The target is ribosome maturation factor RimP from Corynebacterium, possibly a single domain of it: MAFPSEQTLKNFLEPLVAERGLDVEQIKTTKAGKKSQVAIRLDGDVRPNSDVLEEMSRTIGDAFDAAEEAGELNFGAGYTLEISTPGVDLPLSEPRHFRRNRGRKIKSSQGEFRIGALSDDEVNVIVVTSARDIAKVQVQRLENLVGSVVEIEFAPAPVVEQDIVELSFEAAKELEAED

The starting nanobody, numbered sequentially like the target: QVQLQESGGGLVAAGGSLRLSCAASGNIRRIFAMGWYRQAPGKERELVASITVSGRTDYADSVKGRFTISRDNAKNTVYLAMASLKPEDTAVYYCAAQKKLLLGRPMENLADPDYWGQGTQVTVSS

Modelled complex:
């Protein structure tokens, strides 16, 4: 059995971290000298602080040790473990990513948008575009925005945009620009 | 089109109270903000109070603490509760509504109304 793939590690870890309200957002394995590095990025609806990340490092390390003793995983010469949260540059691909970045601007293949509420079925999302002094509200399919990256902003959002992104999906939809 | 119908104006003694109502009807979808302007004799029309669909309110300094704007979304009606009225509050009060989503400060949410009511007279006697 070879060193575990990133997907194998993700599948192994997802149920474990879910018990603590967390998601595995990224796993990167890299060769670093004689040992491999395993970098795991975790996040949740409540962003984990350093104490939670330290606890998760111990929990994950213990789970890897147990899996290796059971013959379920093989880390070869060994590995180093790094646990952190995702950076702003992680592309948005899941409904939770849009939910957790509500109120932020994103750059997508469809243009630049400010993210509002998701629909209950998470198929649609309210977005706000602005040109000069005028904002517009649109309903976009979330799938059309997959791969978007959050933009860094140095000024607060305009008040009208703040109001719109805080509305429920249904209330904001009433403001949608006409076809 | 949107029709705005004011009610509740009248004559009141200084220190008294009035409650203005404004009902919106017609194509009311996409109205973002509603509120009240007033125009005293010989003066320009001025914004008094505004409320957005999210419930964010703003007031002119001259009425802050005495007037309260509120909204009943089910009835598409906006109210202006006016307390501690002064003779200086004597004016025609106009309901206004705006669909335009202007980028700006809070009072600017109703800075360029798309629709106006006919106005209702408020007279405060000394």
């Amino acid at each position: 059995m070879a060193f575990p793939s990133e997907q194998t590690l993700k599948n192994f870890l997802e149920p474990l971290v879910a018990e603590r309200g967390l998601d595995v957002e990224q796993i990167k394995t890299t060769k670093a000298g004689k040992k491999s590095q395993v970098a795991i990025r975790l996040d949740g609806d409540v962003r984990p602080n350093s104490d939670v990340l330290e606890e998760m490092s111990r929990t994950i390390g213990d789970a890897f040790d147990a899996a290796e003793e059971a013959g379920e995983l093989n880390f070869g010469a060994g590995y180093t473990l790094e646990i952190s949260t995702p950076g702003v540059d992680l592309p948005l691909s899941e409904p939770r990513h849009f939910r957790r970045n509500r109120g932020r601007k994103i750059k997508s293949s469809q243009g630049e948008f400010r993210i509002g509420a998701l629909s209950d079925d998470e198929v649609n999302v309210i977005v706000v575009t602005s040109a000069r002094d005028i904002a517009k509200v649109q309903v976009q399919r979330l799938e059309n925005l997959v791969g978007s990256v959050v933009e860094i902003e140095f000024a607060p959002a305009p008040v009208v945009e703040q109001d719109i992104v805080e509305l429920s999906f249904e209330a904001a939809k009433e403001l949608e620009a006409e076809d | 089109q949107v029709q705005l119908q004011e009610s509740g104006g009248g004559l009141v003694a200084a220190g008294g109270s009035l409650r203005l109502s404004c009902a919106a009807s017609g194509n009311i979808r996409r109205i973002f903000a509603m509120g009240w302007y007033r125009q005293a004799p010989g003066k320009e029309r001025e914004l008094v109070a505004s409320i957005t669909v999210s419930g964010r309110t703003d007031y002119a300094d001259s009425v802050k603490g005495r007037f309260t704007i509120s909204r009943d979304n089910a009835k598409n009606t906006v109210y202006l509760a006016m307390a501690s009225l002064k003779p200086e509050d004597t004016a025609v009060y106009y309901c206004a509504a705006q669909k335009k989503l202007l980028l700006g400060r809070p009072m600017e949410n109703l800075a360029d109304p798309d629709y106006w009511g006919q106005g209702t007279q408020v007279t405060v006697s000394s």

Nothing here is measured: all structures and effects on binding are model predictions.

The first candidate is F32L, in the nanobody's CDR1, where Phe32 rests against the target's Val160, Asp163 and Leu175. It scores level with the start and is not kept. Leucine reaches only Leu175, and the pose shifts. New CDR1 contacts, including a hydrogen bond from Asn27 to target Glu178, may offset the losses.

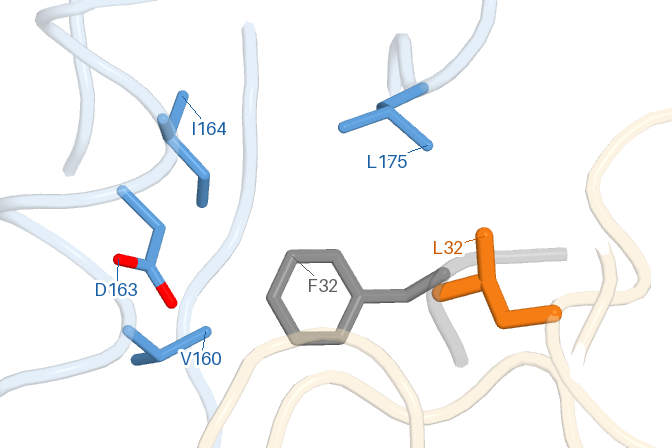
F32L near target Val160, Asp163 and Leu175, with the old side chain gray, the new one orange and the target's residues blue. Here and below, any dashes link polar atoms that lie close in one sampled model; the text goes by what most predictions agree on, which may be fewer bonds.

Next is L101R, in CDR3. Leu101 makes a backbone hydrogen bond with target Ala135 and contacts Ala135, Val160 and Ile164. The candidate is predicted to weaken binding greatly, and the model cannot place it reliably. A charged group probably suits this nonpolar patch poorly.

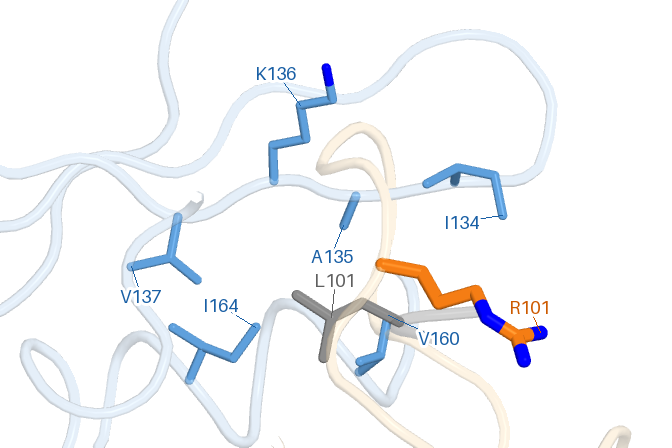
L101R overlaid on the earlier pose, near target Ala135, Val160 and Ile164.

L101G removes that same leucine side chain altogether. It also scores far below the start, with no dependable pose. Glycine leaves the patch uncovered and loosens the backbone, either of which could be costly.

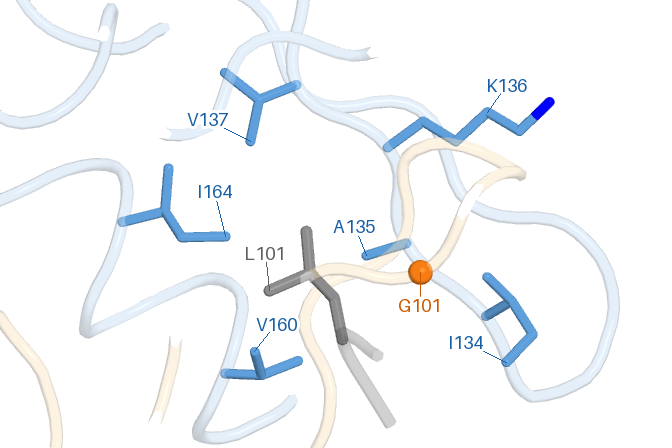
L101G overlaid on the earlier pose, near target Ala135, Val160 and Ile164.

D58E lengthens a CDR2 aspartate that has no stable contact with the target. It outperforms the start in silico and becomes the working design. Glu58 makes no lasting contact either, and the nanobody's Phe32, Val53 and Leu101 each lose one, so the contacts do not explain the gain.

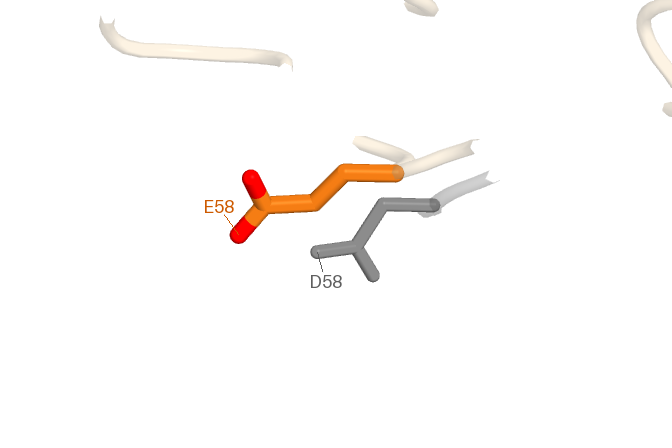
D58E, with no target residue close enough to draw.

M107L+L110E alters two CDR3 residues, neither in steady touch with RimP. Predicted binding is about unchanged, and the pair is dropped. Both new side chains stay off the target. Elsewhere, the nanobody's Phe32, Thr52 and Val53 regain contacts while Arg30 loses several, perhaps an even trade.

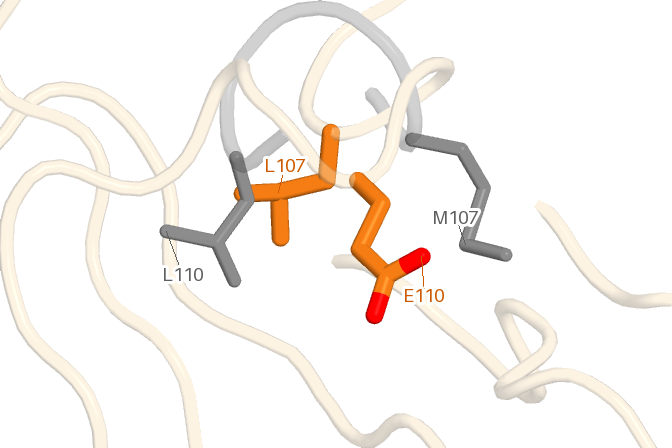
M107L+L110E, with no target residue close enough to draw.

R29Y replaces a CDR1 arginine that forms a salt bridge with target Glu178 and a hydrogen bond to the backbone of Glu176. By the model, this candidate is far less likely to bind. No reliable pose emerges, plausibly because tyrosine cannot supply the positive charge that suits this acidic stretch.

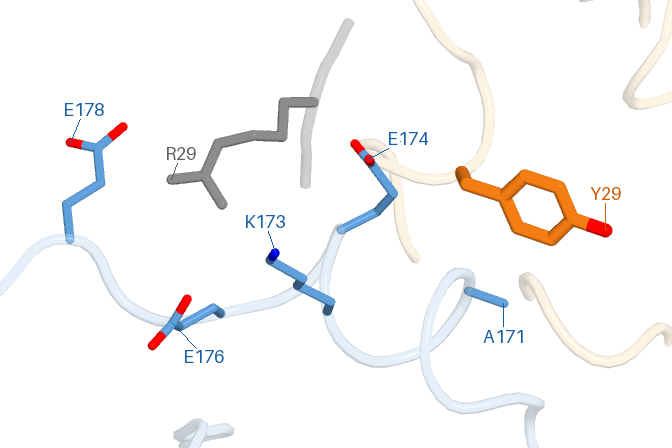
R29Y overlaid on the earlier pose, near target Glu174, Glu176 and Glu178.

T52V+L110E combines a change at CDR2's Thr52, which now only grazes target Asp163, with one at the noncontacting Leu110. The pair is predicted to strengthen binding, and both changes enter the working design. Val52 still just brushes Asp163, and Glu110 stays clear. The nanobody's Phe32 regains Asp163 but loses Leu175, Val53 regains Leu167, and Arg30 bonds to the Glu176 backbone. The effect may be indirect, and neither change is tested alone.

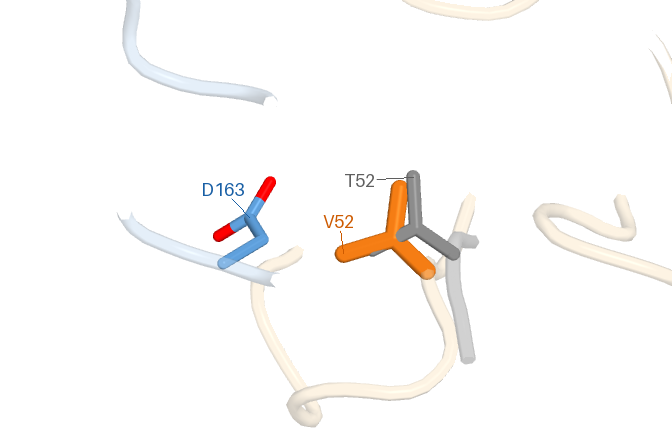
T52V beside target Asp163.

R56N+L103F involves two loops. In CDR2, Arg56 lies against target Val159 and forms a salt bridge with Asp163. In CDR3, Leu103 contacts the target's Ser130, Asp133 and Ala135, with a backbone hydrogen bond to Asp133. The candidate underperforms badly in silico, and its placement is uncertain. Losing the salt bridge is a plausible cause, but the phenylalanine could contribute too.

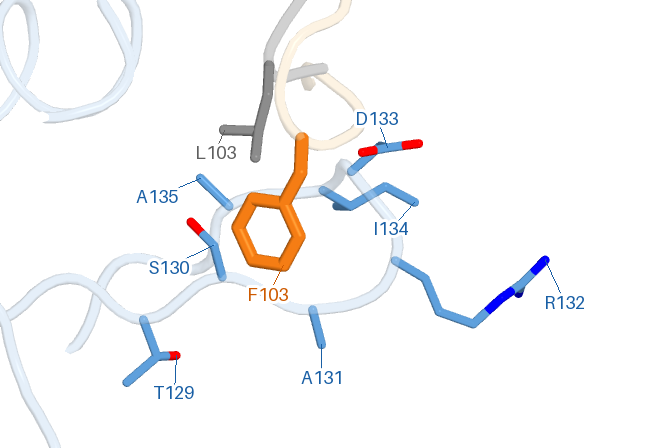
L103F overlaid on the earlier pose, near target Ser130, Asp133 and Ala135.

L102M+L103Y changes that same Leu103 and its neighbor Leu102, which only skims the target's Asp133, Ile134 and Val160. It scores about even with the working design and is set aside. Met102 remains peripheral. Tyr103 hydrogen bonds to target Ser130 and Glu161 and covers more surface, but the backbone bond to Asp133 is gone. A ring can evidently fit here, though the wider contact brings no net gain.

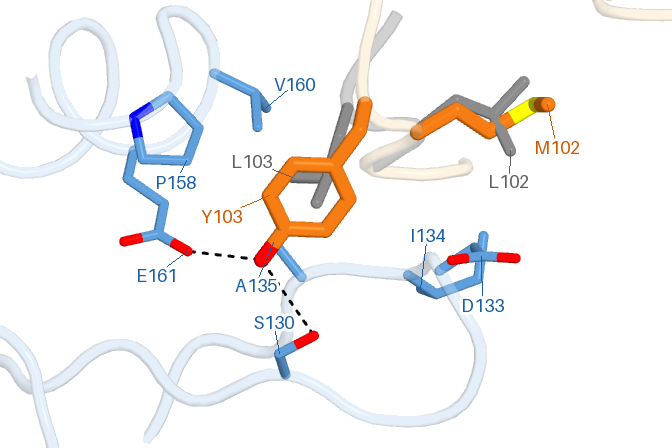
L102M+L103Y near target Ser130, Asp133, Val160 and Glu161.

R56N+L102R swaps the arginine paired with target Asp163 and the lightly touching Leu102. The combination is expected to hurt binding and is not kept. Asn56 hydrogen bonds to Asp163 but offers no charge, the nanobody's Ser54 loses its hold on that aspartate, and Arg102 remains marginal. Weaker pairing with Asp163 is a likely reason, although the two changes cannot be separated.

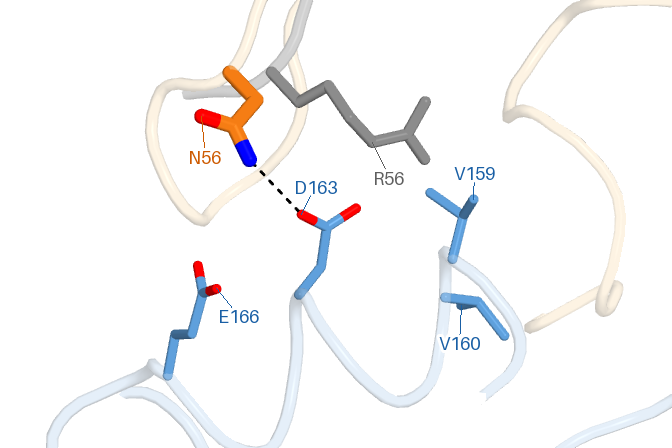
R56N near target Val159 and Asp163.

I28T+R30G returns to CDR1. Ile28 has no steady target contact, while Arg30 rests on target Leu175 and hydrogen bonds to the backbones of Glu174 and Glu176. This candidate scores above the working design and replaces it. Gly30 keeps only the bond to Glu174, which needs no side chain, Thr28 stays off the target, and Phe32 recovers its contact with target Leu175. Removing the arginine may let the loop settle more comfortably, but the credit belongs to the pair.

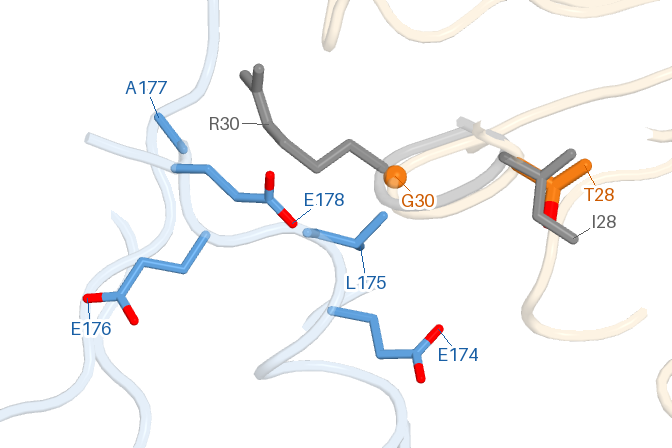
I28T+R30G near target Glu174, Leu175 and Glu176.

M107L now comes alone, at a methionine that still has no stable contact with RimP. Predicted binding holds about steady, so Met107 stays. Leucine makes no contact either, as fits a conservative swap away from the interface.

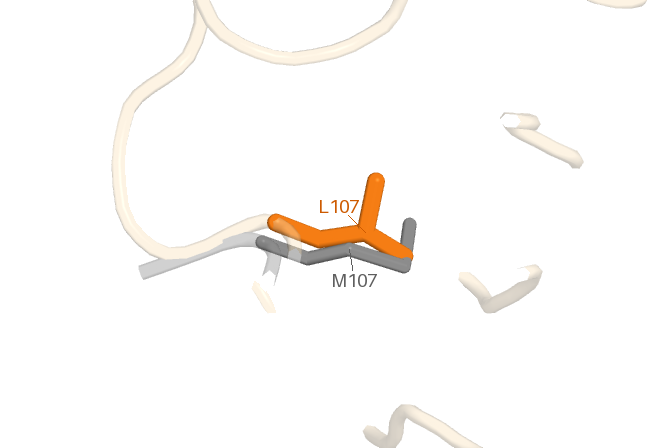
M107L, with no target residue close enough to draw.

In S54Y+L103M, the CDR2 serine being replaced hydrogen bonds to the target's Asp163 and Glu166. Leu103 has its backbone bond to target Asp133 and contacts Ser130, Ala135 and Val160 as well. The candidate falls far below the working design in silico. Met103 preserves all of this and adds Ile134 and Pro158, whereas Tyr54 loses both hydrogen bonds and only grazes Leu167. That points toward position 54, without isolating it.

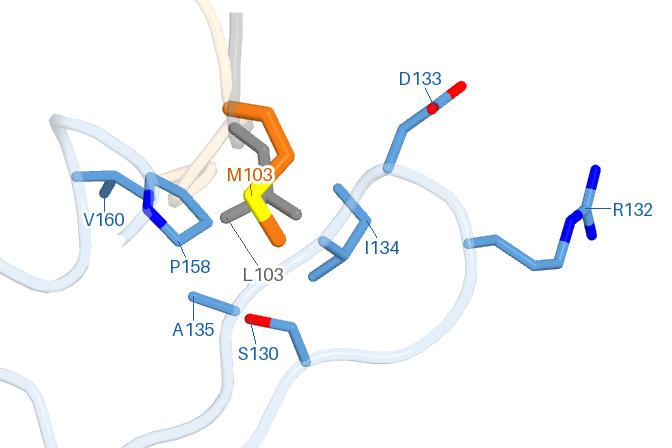
L103M near target Ser130, Asp133, Ala135 and Val160.

R56S changes only the arginine that contacts target Val159 and pairs with Asp163. The model rates it less likely to bind. Ser56 hardly reaches Asp163, and the nanobody's Ser54 sits less closely against that residue. Together with the asparagine candidates, this suggests that the length and positive charge of Arg56 matter.

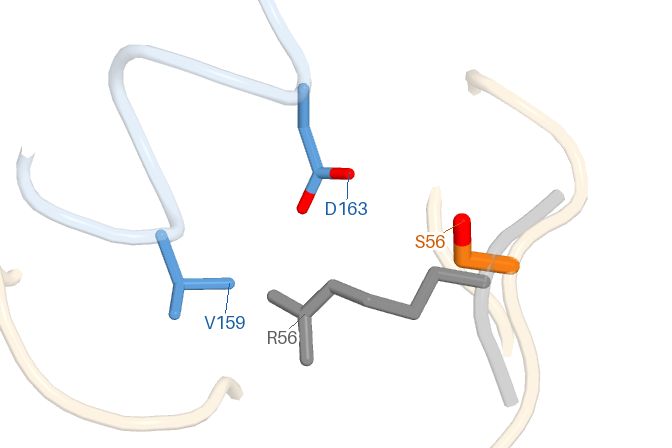
R56S near target Val159 and Asp163.

S54L+L101R replaces the serine bonded to target Asp163 and Glu166, plus Leu101, which now contacts target Ala135 and Leu175. It is expected to hurt binding severely. Leu54 leans on Glu166 and Leu167 but cannot hydrogen bond through its side chain. Arg101 keeps the leucine's contacts, including the backbone bond to Ala135, so it can fit, though its charge may be costly there. Both changes are suspect, since L101R also fared poorly alone.

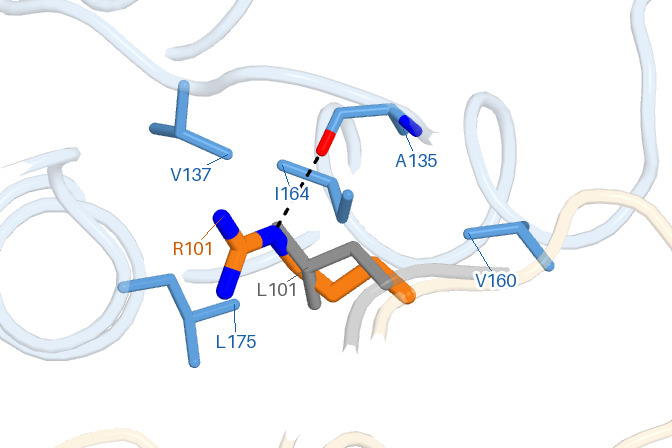
L101R near target Ala135, Val160 and Leu175.

F32L+S54E shrinks the ring lying against the target's Val160, Asp163 and Leu175, and replaces the serine bonded to Asp163 and Glu166. It scores far below the working design, with no trustworthy pose. Glu54 would bring a negative charge up to two acidic residues, making repulsion a likely explanation. F32L alone was neutral, though in an earlier background.

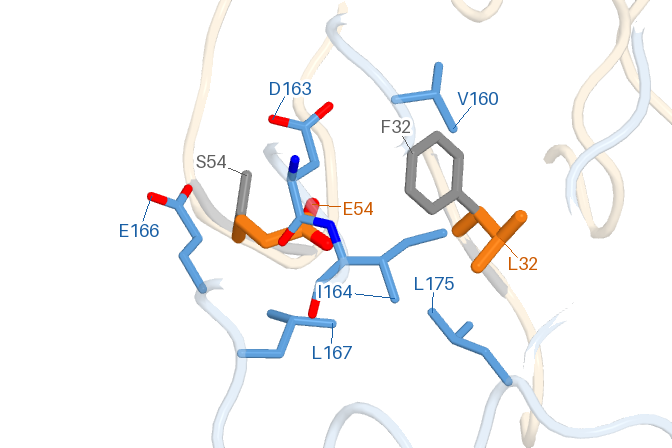
F32L+S54E overlaid on the earlier pose, near target Val160, Asp163, Glu166 and Leu175.

The best design overall carries I28T+R30G+T52V+D58E+L110E. It far outperforms the start in silico, and its interface is modelled with confidence: QVQLQESGGGLVAAGGSLRLSCAASGNTRGIFAMGWYRQAPGKERELVASIVVSGRTEYADSVKGRFTISRDNAKNTVYLAMASLKPEDTAVYYCAAQKKLLLGRPMENEADPDYWGQGTQVTVSS

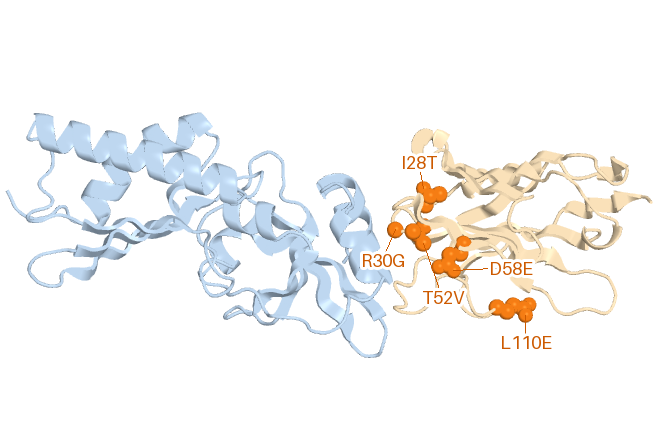
The final complex, with the target pale blue, the nanobody pale orange and side chains that differ from the start as orange spheres.

Against RimP, the predictions favor positive and polar groups facing the acidic residues: the nanobody's Arg29 at target Glu178, Arg56 at Asp163, and a small hydrogen bond donor, Ser54, at Asp163 and Glu166. They also favor hydrophobic cover, with Leu101 on target Ala135 and Leu175, Phe32 on Val160 and Leu175, and Val53 on Leu167. Backbone hydrogen bonds from nanobody positions 30, 101 and 103 to target Glu174, Ala135 and Asp133 complete the interface. Glycine suffices at 30, and 103 appears to accept leucine or tyrosine.

The predictions disfavor giving up Arg29 or Arg56, or putting arginine or glycine at 101. Bulky or acidic residues at 54 also look risky, though these were tried only alongside other changes. The predicted gains come from changes at the edge of the interface or away from it, with the main anchoring side chains left in place.